# Mutating a nanobody against a DUF3263 domain-containing protein

Target, the DUF3263 domain-containing protein from Microbacterium sp. CSI-V (possibly one domain of it): MAAIEVMSLLDFEEEWPRWSGRKDEAIRSRFGVSPARYFQVLHRAIEAPEAEAARPMLVRRLRRLRDAGDAEQRRRLA

Starting nanobody, numbered sequentially along the chain: QVQLQESGGGLVQAGGSLRLTCALSERIPSSSFLGWFRQPPGKEREFVASLFGGFGYKHYTDSVKGRFTISRDNAENTLYLQMNSLKTEDTAVYYCAAGSDPDSEDPEDWDYWGQGTQVTVSS

Modelled complex:
Amino acid sequence: MAAIEVMSLLDFEEEWPRWSGRKDEAIRSRFGVSPARYFQVLHRAIEAPEAEAARPMLVRRLRRLRDAGDAEQRRRLA
Amino acid sequence: QVQLQESGGGLVQAGGSLRLTCALSERIPSSSFLGWFRQPPGKEREFVASLFGGFGYKHYTDSVKGRFTISRDNAENTLYLQMNSLKTEDTAVYYCAAGSDPDSEDPEDWDYWGQGTQVTVSS
Repeated sequence: MAAIEVMSLLDFEEEWPRWSGRKDEAIRSRFGVSPARYFQVLHRAIEAPEAEAARPMLVRRLRRLRDAGDAEQRRRLA
Repeated sequence: QVQLQESGGGLVQAGGSLRLTCALSERIPSSSFLGWFRQPPGKEREFVASLFGGFGYKHYTDSVKGRFTISRDNAENTLYLQMNSLKTEDTAVYYCAAGSDPDSEDPEDWDYWGQGTQVTVSS
């Protein structure tokens, strides 16, 4: 299984911002992993310093999406 | 230790709809998967749908795509399965589950399970 680069994940998320069956197929084609594995790797990748440095607004959006599944960690953005 | 409890099962006519609810006793980490499995009469438990906590990722087995929707209410610690256009083949005991293994269609890879709720679809 090939290593998945953080920047490649971010580029992919920019291309495919919505979750769908078509995104699942694209994940398998682009990265050679299951979508479940992809999202677990993405969950870690958005904590990488180089990710925030390169794509700060995307990374902040992804962190909010990750954290929305945890209502107790919701934060007001204003 | 999380506890899961399903509700909402019952008898429904083919073509009808049913919404299953799974109450979780405590919060599940955003790195965790929540899902639904089902066990048809005389068969092994099979994967239906899964949801990853933080990114809105949802995965469905082919036979339910377009008819079933998995969703989560993060504030209420509740998982849902909306089942539309039900078929007699959907008759099964439905289980909610939680796990952390990303290749999670295998029931053995899921760590926490509810007791099940019976769904019966009559023709």

All structures and binding outcomes here are computed, with no experimental measurements behind them.

Mutant 1. Adding S30W to the binder's CDR1 should make binding weaker. In the parent sequence, the best design so far, S30 hydrogen-bonds to target H43. With tryptophan there, the binder cannot be placed reliably, which suggests that a bulky ring is a poor substitute for the small hydroxyl.

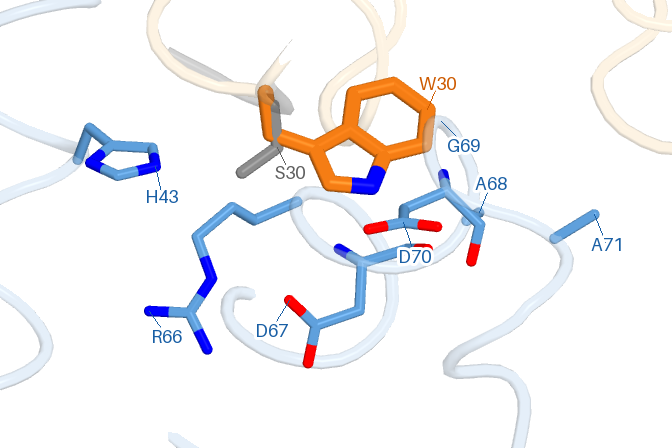
S30W overlaid on the parent pose near target H43, R66 and D67, with the old side chain gray, the new one orange and target residues blue. In every panel, a dashed line is a polar contact in that particular model; the text counts only contacts that most of the models share.

Mutant 2. The P102Q mutant, altered in CDR3, is predicted to associate less readily than the parent sequence. Binder P102 rests against A36, R37 and Q40 on a target helix, whereas the glutamine version has no dependable pose. Proline probably supplies both a compact packing surface and a useful restraint on the loop.

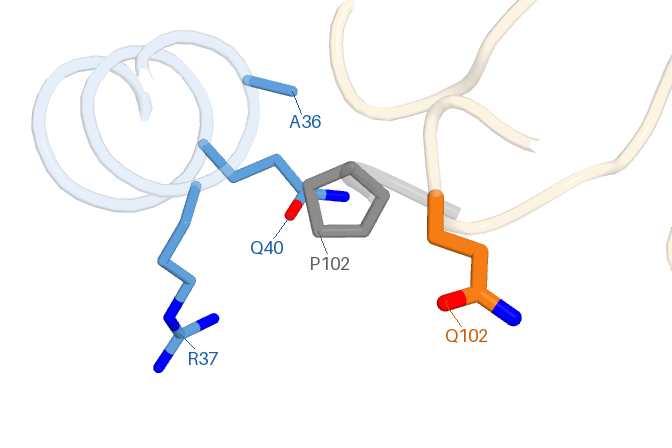
P102Q beside target A36, R37 and Q40.

Mutant 3. Incorporating G54T in CDR2 is expected to reduce affinity. The glycine only grazes target R66, and the mutant's placement is uncertain. A branched side chain may crowd this spot or resist a backbone shape that glycine adopts easily.

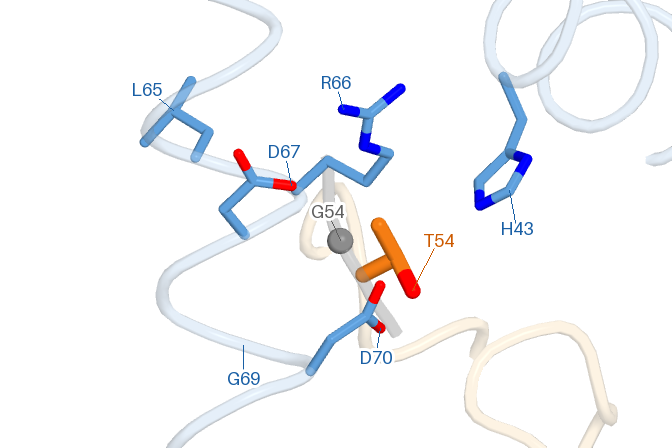
G54T near target H43, L65, R66 and D67.

Mutant 4. With G53V, also in CDR2, predicted affinity comes out ahead, and this mutant becomes the parent sequence. Glycine brushes target R66, and valine only brushes R66 and G69. Elsewhere, binder K58 gains a salt bridge to target D70, while binder F55 trades target I46 and L62 for L65. The benefit may therefore be indirect, with valine restricting the loop's shape.

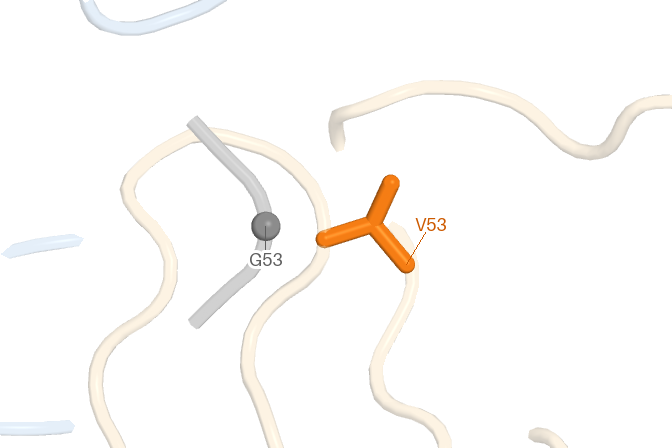
G53V, with no target residue close enough to draw.

Mutant 5. F33I in CDR1 seems inconsequential for predicted binding and is not kept. Binder F33 lies against target A36, while isoleucine finds no lasting contact, and the salt bridge from binder K58 to target D70 also disappears. Neither interaction appears essential in this parent sequence.

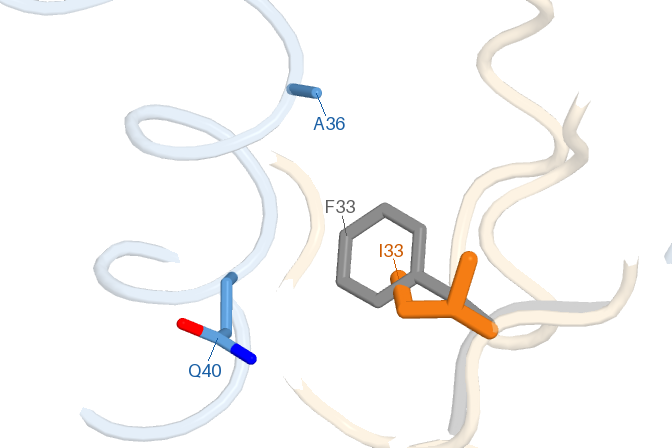
F33I beside target A36 and Q40.

Mutant 6. If the binder acquires G56R in CDR2, the complex is expected to be less stable. Glycine scarcely reaches target D70, whereas arginine presses against G69 and D70. However, the pose shifts and binder K58 loses its salt bridge to that aspartate. Accommodating the long side chain may cost more than its contacts return, even beside an opposite charge.

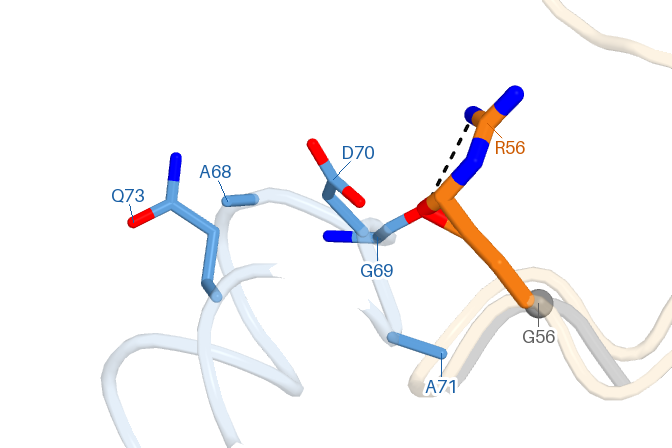
G56R near target G69, D70 and their neighbors.

Mutant 7. Adding F55L and Y57I together in CDR2 should make binding much weaker. In the parent sequence, F55 sits against target F39, L42, H43, L65 and R66. Binder Y57 covers target W19, D24, P35, A36 and F39, and hydrogen-bonds to D24. No reliable pose survives the loss of both rings, perhaps because smaller aliphatic groups cannot span this surface, though the pair does not separate their effects.

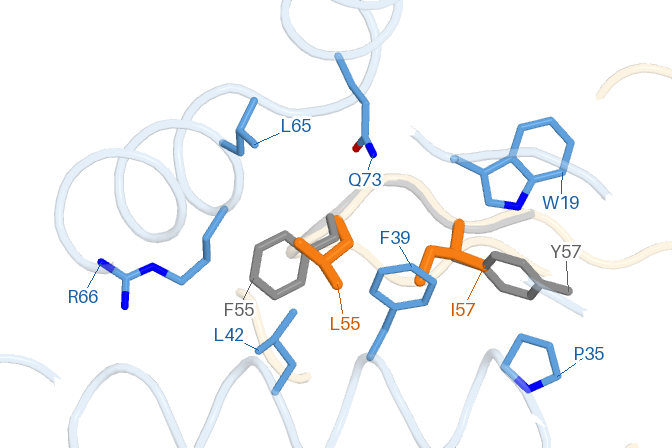
F55L and Y57I overlaid on the parent pose, near target W19, P35, F39, L42 and L65.

Mutant 8. A binder carrying S30Y and G54L is predicted to associate far less readily than the parent sequence. S30 hydrogen-bonds to target H43, and binder G54 skims target H43, L65, R66 and D67. Both mutations add bulk near the same histidine, so crowding is plausible, but there is no trustworthy pose and neither can be singled out from this result.

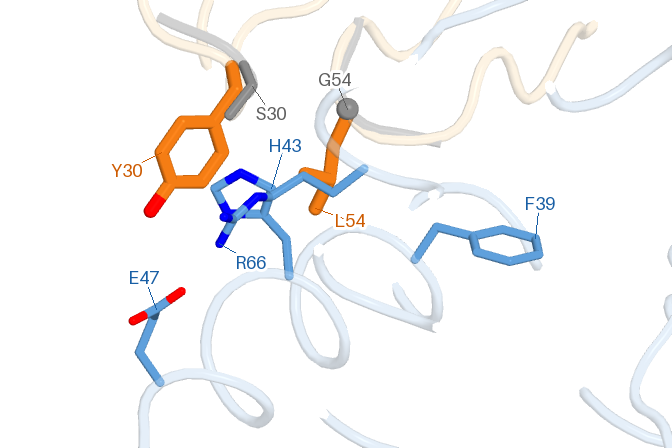
S30Y and G54L overlaid on the parent pose, near target F39, H43, E47 and R66.

Mutant 9. Incorporating F55L alone is expected to reduce affinity sharply. The binder loses its well-defined placement, so this mutation could by itself account for mutant 7. Leucine is still hydrophobic, which suggests that the patch around target F39, L42, H43 and L65 needs the reach and flat face of phenylalanine.

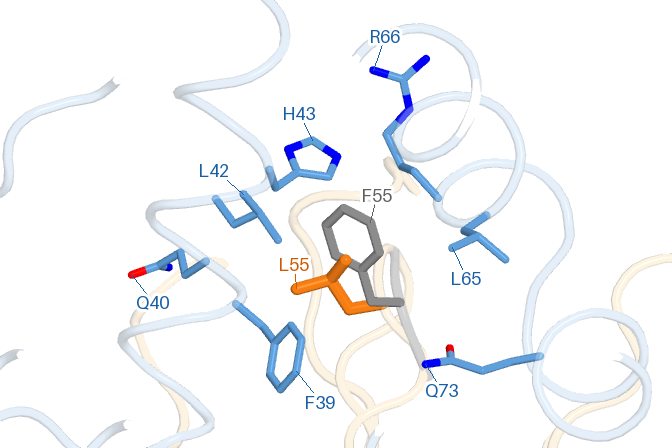
F55L overlaid on the parent pose, among target F39, L42, H43, L65 and R66.

Mutant 10. With G54L alone, computed affinity falls far behind that of the parent sequence. Glycine's light contacts around target H43 and R66 give way to an uncertain pose, so mutant 8 needs no contribution from S30Y to explain it. Since threonine also fares poorly, binder position 54 probably depends on glycine's small size or backbone freedom.

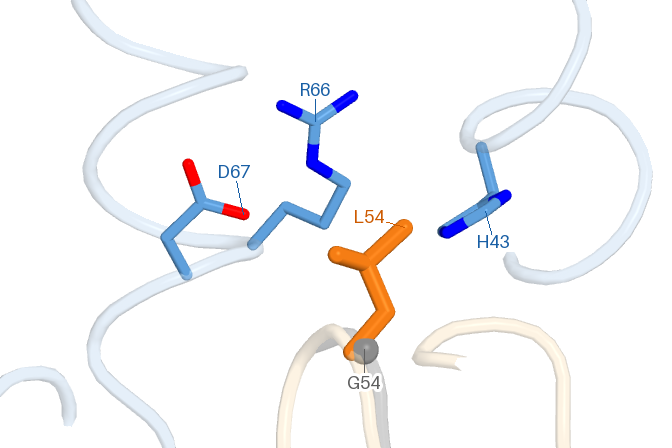
G54L overlaid on the parent pose, near target H43, R66 and D67.

Mutant 11. Y57G combined with D101S appears highly unfavorable to predicted binding. The first removes the binder's ring from target W19, P35 and F39, along with its hydrogen bond to D24. The second removes a CDR3 salt bridge to target R37. No convincing pose emerges, and either loss could contribute.

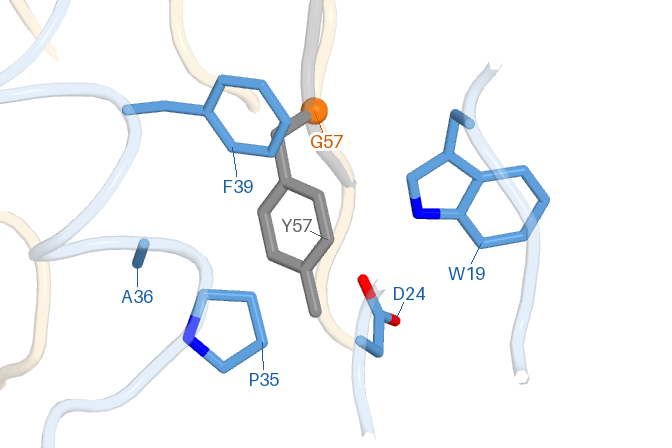
Y57G overlaid on the parent pose, near target W19, D24, P35, A36 and F39.

Mutant 12. If the binder acquires S30R, the modeled complex is less stable. Serine's hydrogen bond to target H43 is replaced by packing against H43, R66 and D67, a hydrogen bond to the R66 backbone and a salt bridge to D67. These richer contacts do not explain the result. Taken with S30W, it suggests that a small side chain suits this position.

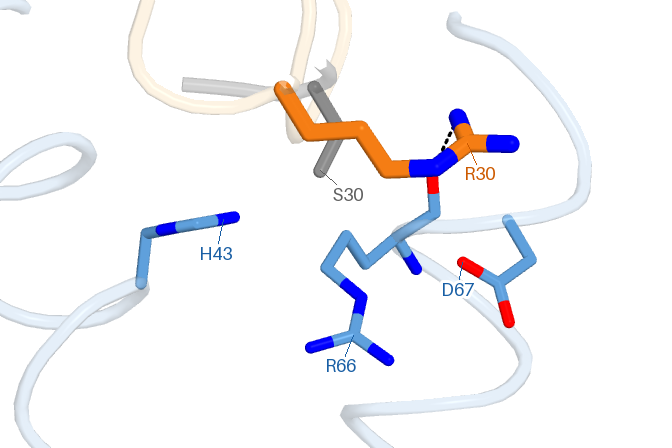
S30R beside target H43, R66 and D67.

Mutant 13. Adding Y57R to the binder should weaken binding greatly. Arginine might seem a natural partner for target D24, which hydrogen-bonds to the tyrosine, yet the mutant cannot be positioned with confidence. A flexible, charged chain probably cannot replace a ring lying against target W19, P35 and F39.

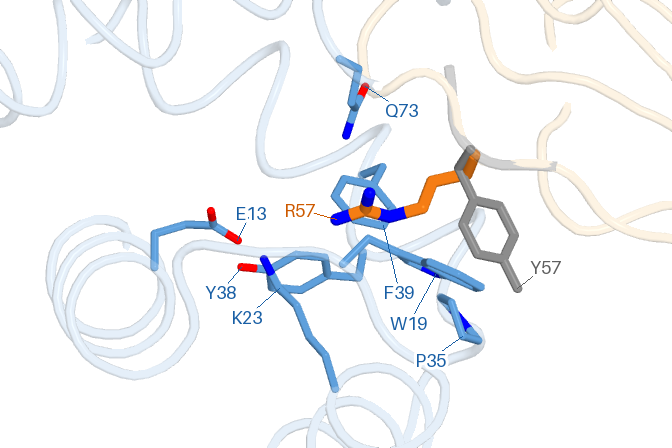
Y57R overlaid on the parent pose, near target W19, K23, P35 and F39.

Mutant 14. The D103W mutant, altered in CDR3, is predicted to associate far less readily than the parent sequence. Binder D103 hydrogen-bonds to target S34 and lies against R37, forming a salt bridge. Tryptophan leaves the pose unresolved, which could reflect the added bulk, the lost charge or both.

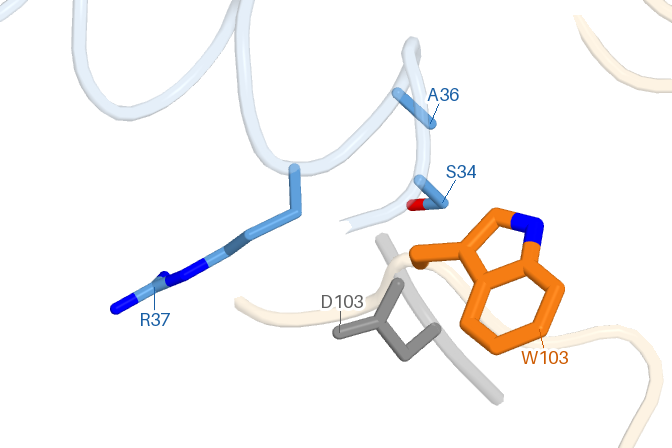
D103W beside target S34, A36 and R37.

Mutant 15. Incorporating S104V in CDR3 is expected to boost affinity, and it joins G53V in the parent sequence. Serine has no persistent target contact, and valine only grazes target A36. Farther away, binder G54 gains a backbone-to-backbone hydrogen bond with target R66, and binder F55 regains target I46 and L62. Binder D101 and D103 lose their salt bridges to target R37, and D103 its hydrogen bond to target S34. Better seating of CDR2 may outweigh these losses, which also hints that bulk matters in D103W.

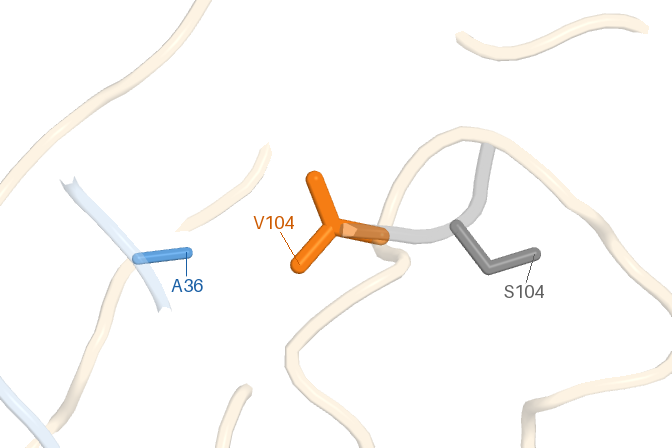
S104V near target A36, with the previous binder overlaid on the new pose.

Mutant 16. With I28V and S31N in CDR1, predicted affinity comes out ahead, and both enter the parent sequence. Position 28 makes no sustained target contact before or after, while N31 packs against target H43, which serine only brushed. Binder G54 loses its backbone hydrogen bond to target R66, and binder F55 leaves target L62. The closer contact with H43 is a plausible benefit, but neither mutation is tested alone.

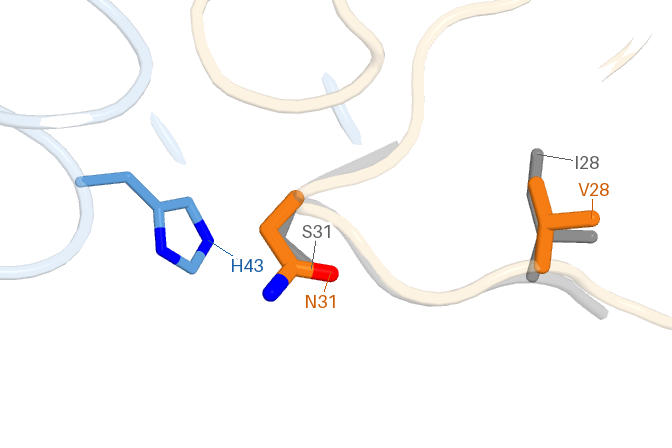
S31N and I28V, shown with target H43.

Mutant 17. F33I combined with K58T appears strongly unfavorable to predicted binding. Binder F33 rests on target A36 and binder K58 just reaches target W19, but neither replacement holds a contact. The pose shifts, restoring the salt bridges from binder D101 and D103 to target R37 and the hydrogen bond from D103 to target S34. F33I is neutral in an earlier parent sequence, so the cause could be K58T, the pairing or the changed background.

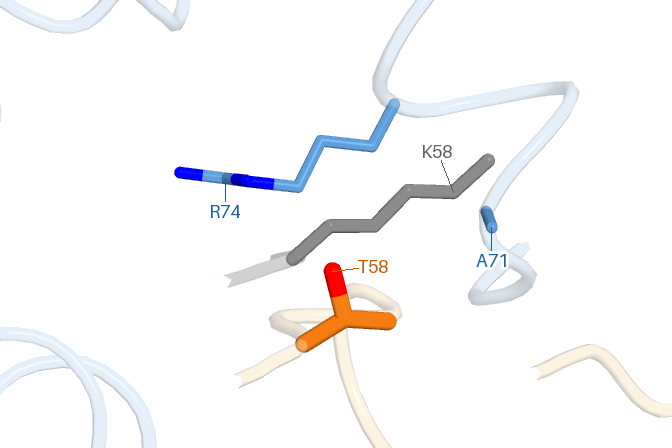
K58T near target A71 and R74.

The best design carries I28V, S31N, G53V and S104V. It is predicted to bind far better than the starting nanobody, although its modeled interface is only moderately certain.

Final sequence: QVQLQESGGGLVQAGGSLRLTCALSERVPSNSFLGWFRQPPGKEREFVASLFVGFGYKHYTDSVKGRFTISRDNAENTLYLQMNSLKTEDTAVYYCAAGSDPDVEDPEDWDYWGQGTQVTVSS

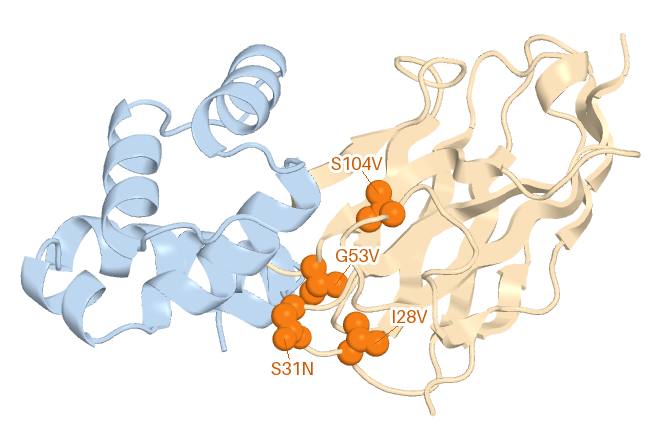
The final complex, with the target pale blue, the binder pale orange and the side chains changed by I28V, S31N, G53V and S104V as orange spheres.

Against this target, the predictions favor an aromatic core in CDR2. Binder F52 lies on target F39, Q40 and H43, and binder F55 covers target F39, L42, H43, I46, L65 and R66. Binder Y57 pairs packing on target W19, P35 and F39 with a hydrogen bond to D24. Around this core, they favor small polar residues at binder positions 30 and 31 beside target H43, glycine at 54 and 56, and proline at 102 against target A36, R37 and Q40. Binder F33 on target A36, a backbone hydrogen bond between binder S100 and target Q40, and a salt bridge from framework R72 to target D70 complete the interface.

The predictions also favor valine at binder positions 53 and 104, probably for its influence on the loops. They argue against removing the rings at 55 and 57, or adding bulk at 30, 54, 56 or 103. An extra salt bridge is not enough reason to keep a mutation, since mutants here can gain one and still lose predicted affinity.